Engineer: The target is a CARD domain-containing protein from Mytilus: MLHTHQIQLQKNYMMFVHGVDCKTDIADHLYQSDVLSTDEKEEICNSALTELESNRILYHILFWKGEDAYTHLLEALKHGEYQDVATEMEKTELSDQEIQLCQIGKYNKV

The starting antibody Fv, numbered sequentially along each chain: VH: EVQLQQSGAELVKPGASVKLSCTASGFDITYHIIHWVKQRPEQGLEWIGRINPSNGYTKYDPKFQGKATITADTSSNTAYLQLSSLTSEDTAVYYCARISEEQYWGQGTTLTVSS VL: DIVLTQSQKFMSTSVGDRVSVTCKASQNVFNILAWYQQKPGQSPKALIYSASTRYSGVPDRFTGSGSGTDFTLTISNVQSEDLAEYFCQQSPFGLFTFGGGTKLEIK

Analyst: The structures are computed rather than measured, so every effect on binding is a prediction.

Engineer: Heavy-chain N52 in CDR-H2 hydrogen-bonds to target D25 and packs against it. What does N52R do?

Analyst: The modelled interface improves, and this variant becomes the incumbent. R52 forms a salt bridge with D25 and reaches the backbone of target H79, though heavy-chain R50 loses its bond to target G80. Arginine's charge and length probably suit this acidic spot.

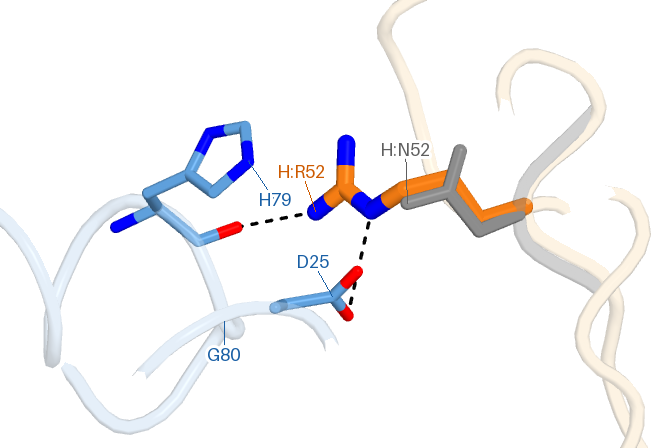
Heavy-chain N52R near target D25, H79 and G80, with the old side chain gray, the new one orange and target residues blue. The close-ups each come from a single predicted structure, whose polar contacts are dashed; the description keeps to bonds found in a majority of the models.

Engineer: What about heavy-chain E101N with light-chain Y49V? Both original residues contact target Q83, and Y49, in the framework, also rests on target D84.

Analyst: The pair ranks worse and is dropped. N101 only grazes Q83, and V49 has no lasting contact. The shorter side chains probably leave this patch uncovered.

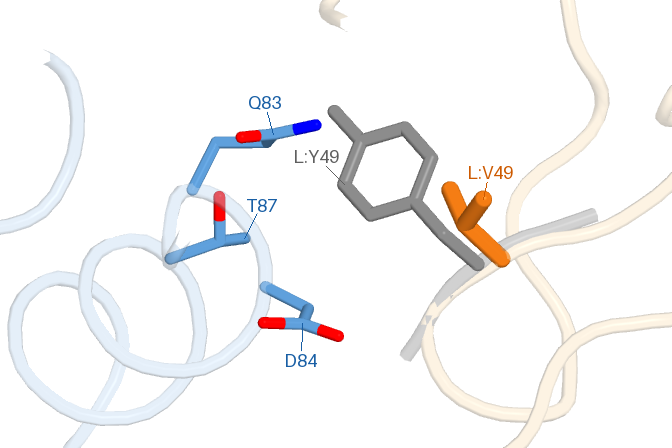
Light-chain Y49V near target Q83, D84 and T87.

Engineer: Heavy-chain I33 in CDR-H1 lies against target E81. How does I33L fare?

Analyst: It is predicted to be harmless, but isn't kept. L33 preserves the packing and adds a backbone hydrogen bond to E81, perhaps offset by heavy-chain R50 losing its salt bridge with target D25.

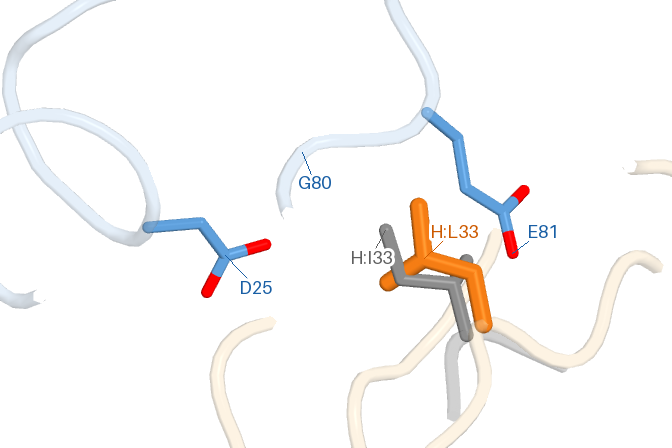
Heavy-chain I33L near target D25, G80 and E81.

Engineer: And light-chain F93L in CDR-L3? F93 touches target H18, V20 and E51 and bonds backbone to backbone with target G19.

Analyst: It ranks about the same, so F93 stays. Leucine keeps the backbone bond and packs on G19 and V20, suggesting the ring is dispensable.

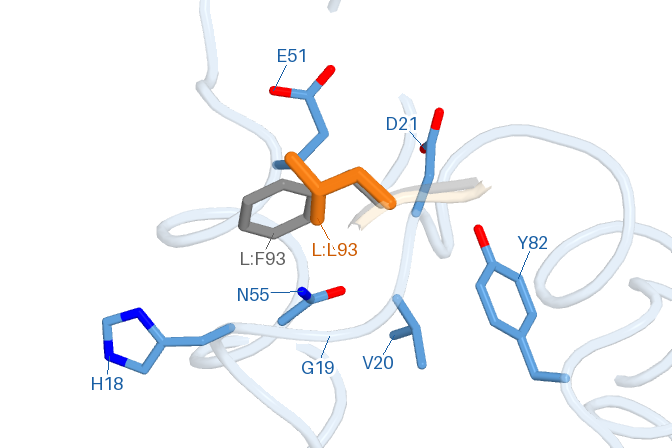
Light-chain F93L near target H18, G19, V20 and E51.

Engineer: Take heavy-chain E101A with light-chain I32M and G94L. E101 contacts target Q83, I32 sits on target M15, D84 and V85, and G94's backbone bonds to target Y82.

Analyst: The modelled interface deteriorates sharply, and the incumbent stands. A101 hardly reaches Q83, M32 trades M15 for target G19 and Y82, and L94 gains packing but loses the backbone bond. The added bulk may displace the light chain, though no single substitution can be blamed.

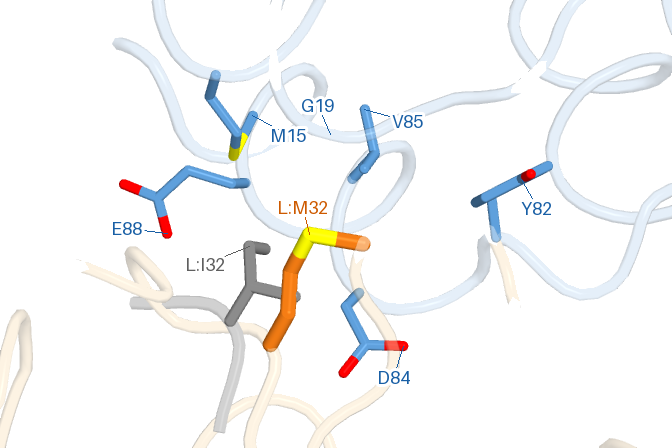
Light-chain I32M near target M15, G19, Y82, D84 and V85.

Engineer: What of heavy-chain Y57L with light-chain Y55P and G94I? Y57 packs on target T24, Y55 brushes target Q83, and G94 bonds to target Y82.

Analyst: This is a far poorer predicted binder and is discarded. L57 keeps T24, P55 has no stable contact, and I94 swaps the Y82 bond for packing on target E51. Light-chain S50 also loses target D84. Position 94 may need glycine's flexibility, or proline may distort CDR-L2.

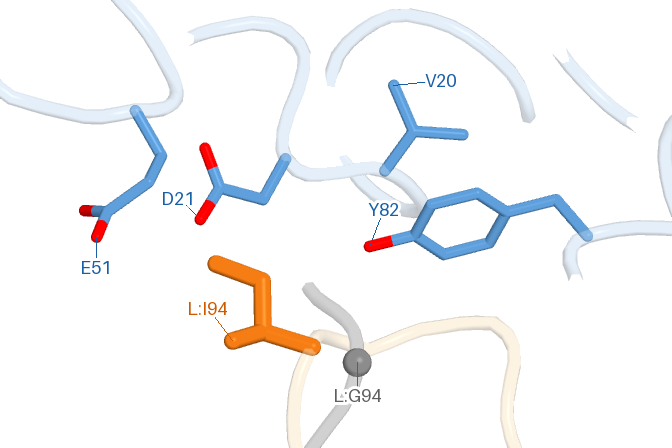
Light-chain G94I near target V20, D21, E51 and Y82.

Engineer: Light-chain F30 in CDR-L1 covers target M14 and M15. What happens with F30L?

Analyst: It is predicted to weaken binding, so F30 remains. Leucine reaches only M15; a broad aromatic ring probably spans the methionines better.

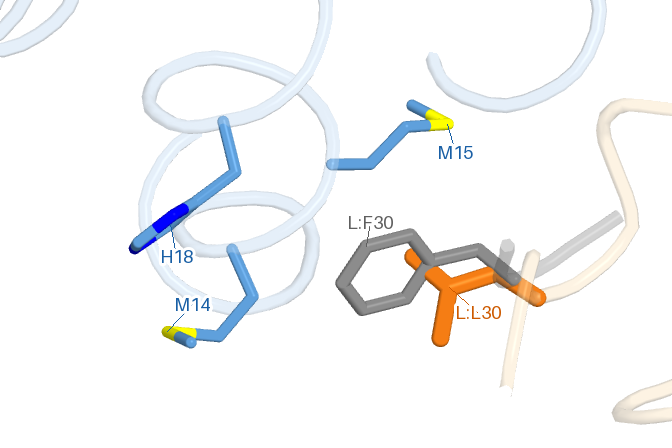
Light-chain F30L near target M14, M15 and H18.

Engineer: How about heavy-chain Y57F with light-chain T53E? Y57 leans on target T24, while T53 skims target T87.

Analyst: The ranking hardly moves, and neither is adopted. F57 still meets T24, so the hydroxyl seems unnecessary. E53 packs on T87 and forms a salt bridge with target K91, without evident benefit.

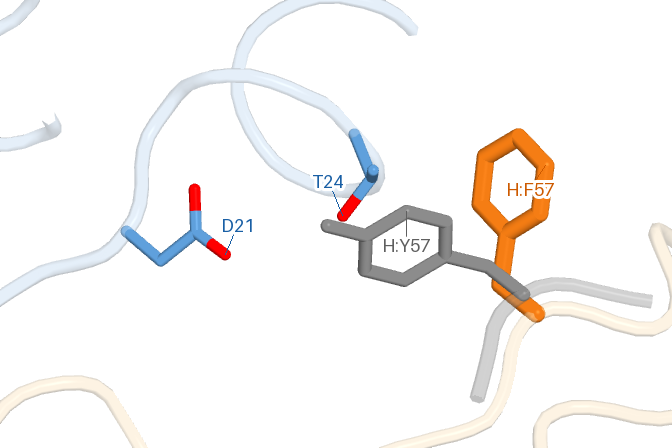
Heavy-chain Y57F near target D21 and T24.

Engineer: Consider heavy-chain Y57K and S100R with light-chain F93Y. Y57 touches target T24, S100's backbone bonds to target Q83, and F93 lies along target H18, G19, V20 and E51.

Analyst: The set is predicted to be neutral and isn't kept. K57 adds a salt bridge with target D28, and Y93 a hydrogen bond to H18. R100 packs on target E81 but gives up Q83, so gains and losses may cancel.

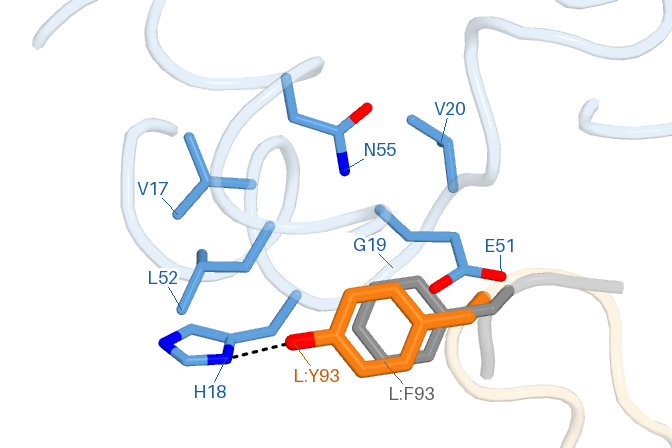
Light-chain F93Y near target H18, G19, V20 and E51.

Engineer: And heavy-chain R52H and Y57I with light-chain S50E? R52 holds target D25 and H79, Y57 meets target T24, and S50 bonds to the backbone of target D84.

Analyst: It ranks far worse and is rejected. No reliable pose emerges, so contacts can't explain it. Plausibly, histidine forfeits the salt bridge while glutamate is repelled by target D84 and E88.

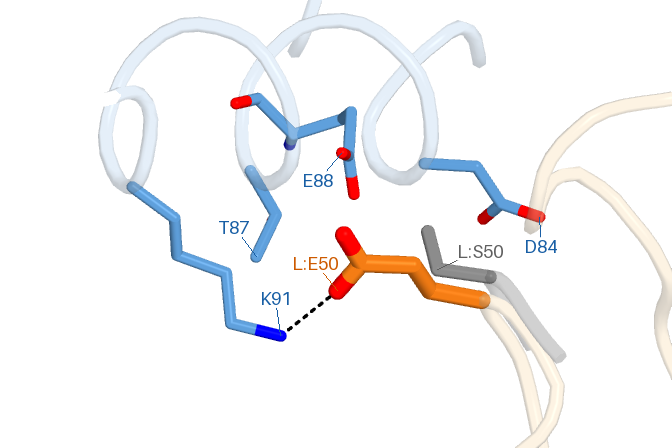
Light-chain S50E near target D84, T87, E88 and K91.

Engineer: What about heavy-chain R52S and E101R? R52 grips target D25 and H79, and E101 in CDR-H3 contacts target Q83.

Analyst: Together they are predicted to be harmful, and the incumbent holds. S52 scarcely touches D25, and heavy-chain R50 loses its salt bridge there. R101 keeps Q83 but brings positive charge near target K78. Either effect could be responsible.

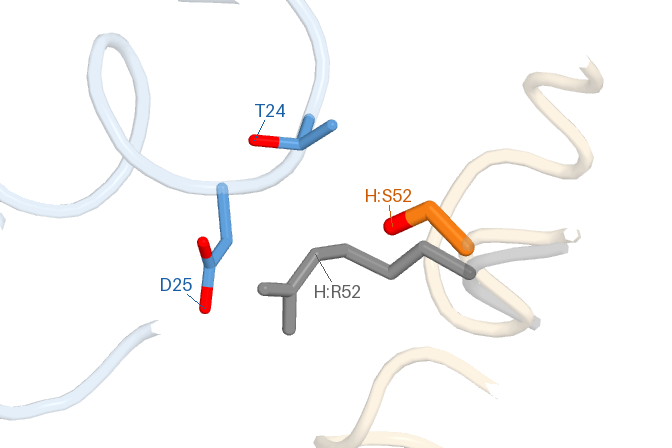
Heavy-chain R52S near target T24 and D25, with the old binder laid onto the new pose.

Engineer: Take heavy-chain I99L with light-chain F30Y and F93R. I99 grazes target E81, F30 covers target M14 and M15, and F93 contacts target H18, G19, V20 and E51.

Analyst: This is a better predicted binder and the new incumbent. L99's backbone bonds to target E81 and Q83, and Y30 keeps both methionines. R93 retains the G19 bond while adding a salt bridge with E51 and a bond to H18's backbone. Charge pairing plausibly helps, but the credit can't be divided.

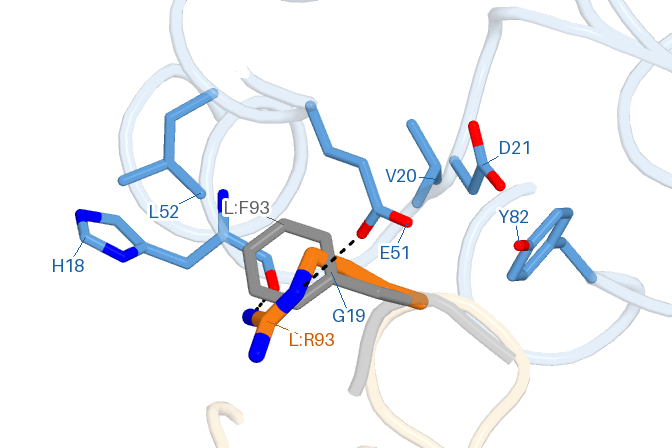
Light-chain F93R near target H18, G19, V20 and E51.

Engineer: What do light-chain Y30S, S50Q and R93P do? Y30 covers target M14 and M15, S50 contacts target D84, T87 and E88, and R93 bonds to target H18, G19 and E51.

Analyst: They are predicted to weaken binding greatly and are dropped. There is no trustworthy pose to inspect. Still, serine has no ring for the methionines, and proline lacks both a charge and a backbone NH.

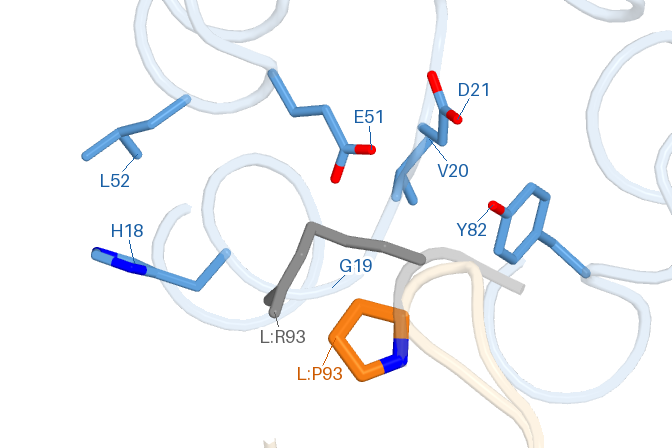
Light-chain R93P near target H18, G19, V20 and E51.

Engineer: And heavy-chain K59Y and R98K with light-chain I32T? K59 forms salt bridges with target D21 and E51, R98 brushes target E81, and I32 packs on target M15, D84 and V85.

Analyst: The modelled interface deteriorates, so the incumbent stays. Y59 manages only a hydrogen bond to D21, K98 makes no consistent contact, and T32 loses V85. Lost charge pairing and reduced hydrophobic cover are both plausible causes.

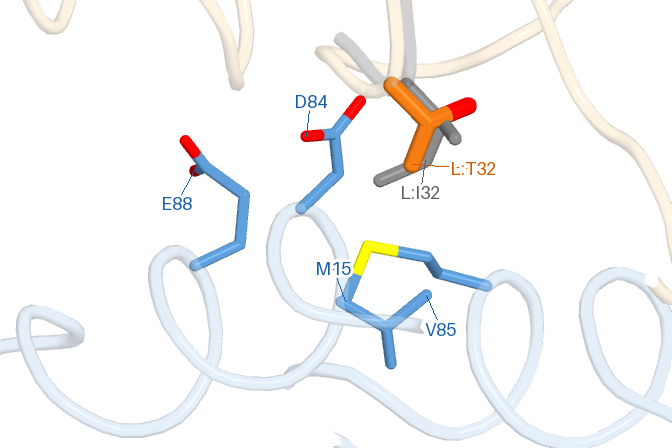
Light-chain I32T near target M15, D84, V85 and E88.

Engineer: How about light-chain P92V and F96R in CDR-L3? P92 skims target H18 and G19, and F96 has no persistent contact.

Analyst: The pair is predicted to strengthen binding and becomes the incumbent. V92 remains peripheral, while R96 forms a salt bridge with target E81 and light-chain S91 gains a bond to target D84. The new charge pair is a likely contributor, though valine may also reshape the loop.

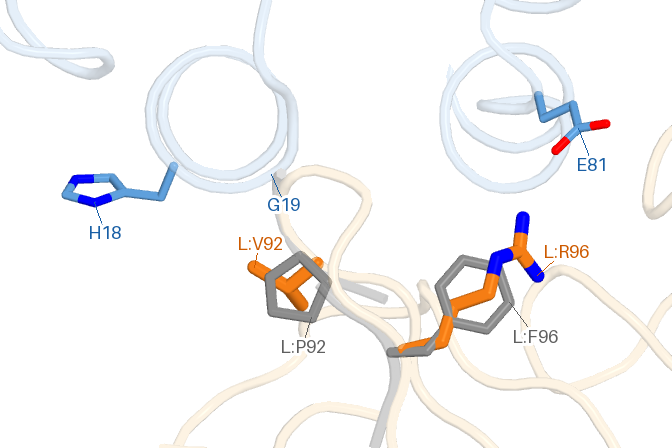
Light-chain P92V and F96R near target H18, G19 and E81.

Engineer: Light-chain V92 only brushes target H18 and G19. What does V92I do?

Analyst: The ranking is essentially unchanged, and valine stays. Isoleucine is just as peripheral, so its extra carbon probably finds little to touch.

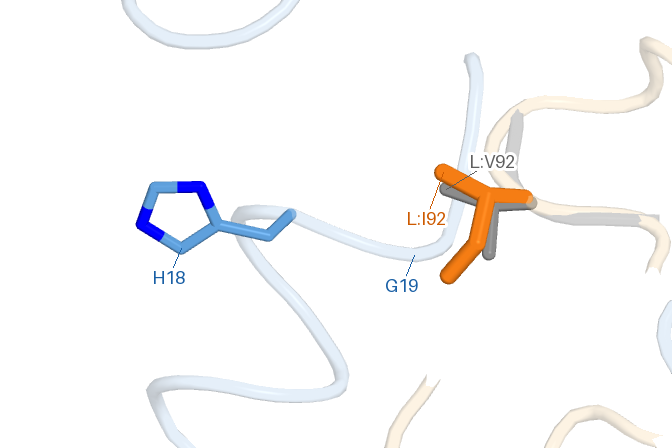
Light-chain V92I near target H18 and G19.

Engineer: And heavy-chain R52T, where arginine bonds to target D25 and H79?

Analyst: It is predicted to be harmless, though R52 is retained. Threonine loses H79 and the salt bridge but hydrogen-bonds to D25, while heavy-chain Y57 gains a bond to target D21. With these compensations, arginine appears optional in this background.

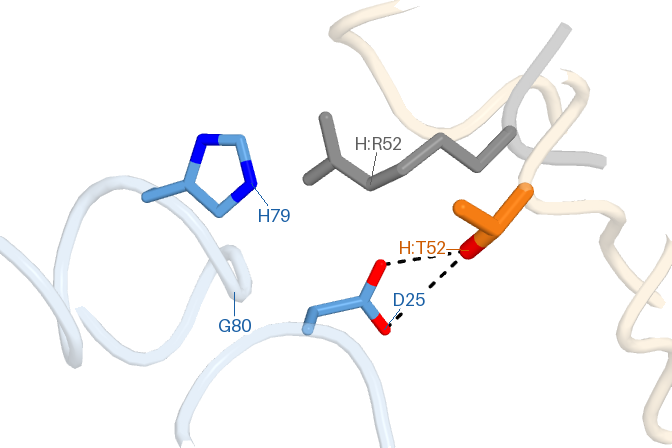
Heavy-chain R52T near target D25, H79 and G80.

Engineer: Which design is best overall?

Analyst: The one with heavy-chain N52R and I99L and light-chain F30Y, P92V, F93R and F96R. It ranks far better than the start, with a confidently predicted interface: VH: EVQLQQSGAELVKPGASVKLSCTASGFDITYHIIHWVKQRPEQGLEWIGRIRPSNGYTKYDPKFQGKATITADTSSNTAYLQLSSLTSEDTAVYYCARLSEEQYWGQGTTLTVSS VL: DIVLTQSQKFMSTSVGDRVSVTCKASQNVYNILAWYQQKPGQSPKALIYSASTRYSGVPDRFTGSGSGTDFTLTISNVQSEDLAEYFCQQSVRGLRTFGGGTKLEIK

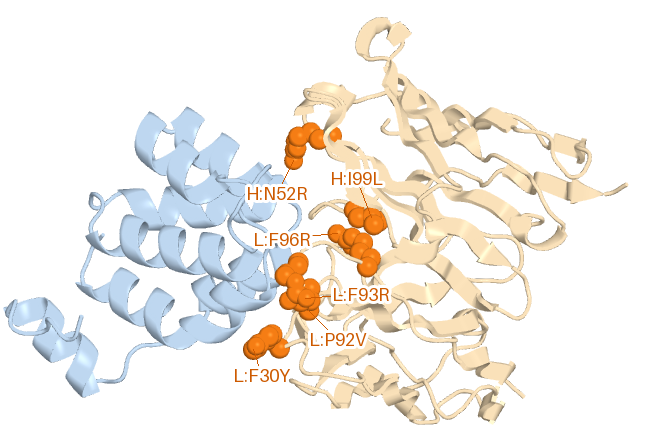
The final complex, with the target pale blue, the binder pale orange and side chains that differ from the start as orange spheres.

Engineer: What does this target want from a binder?

Analyst: The predictions favor positive charges facing its acidic residues: heavy-chain R50 and R52 at target D25, heavy-chain K59 at target D21 and E51, light-chain R93 at target E51, and light-chain R96 at target E81. Threonine can serve at heavy-chain 52, and extra salt bridges to target D28 or K91 bring no evident gain.

They also favor an aromatic ring at light-chain 30 over target M14 and M15. The best design keeps light-chain I32 on target V85, light-chain Y49 and S50 at target D84, and backbone bonds from CDR-H3 to target E81 and Q83 and from CDR-L3 to target G19 and Y82.

Avoid leucine at light-chain 30. On weaker evidence from combined substitutions, avoid bulk at light-chain 50 or 94, proline at light-chain 93, shortening light-chain Y49, losing heavy-chain K59's charge, and positive charge beside target K78.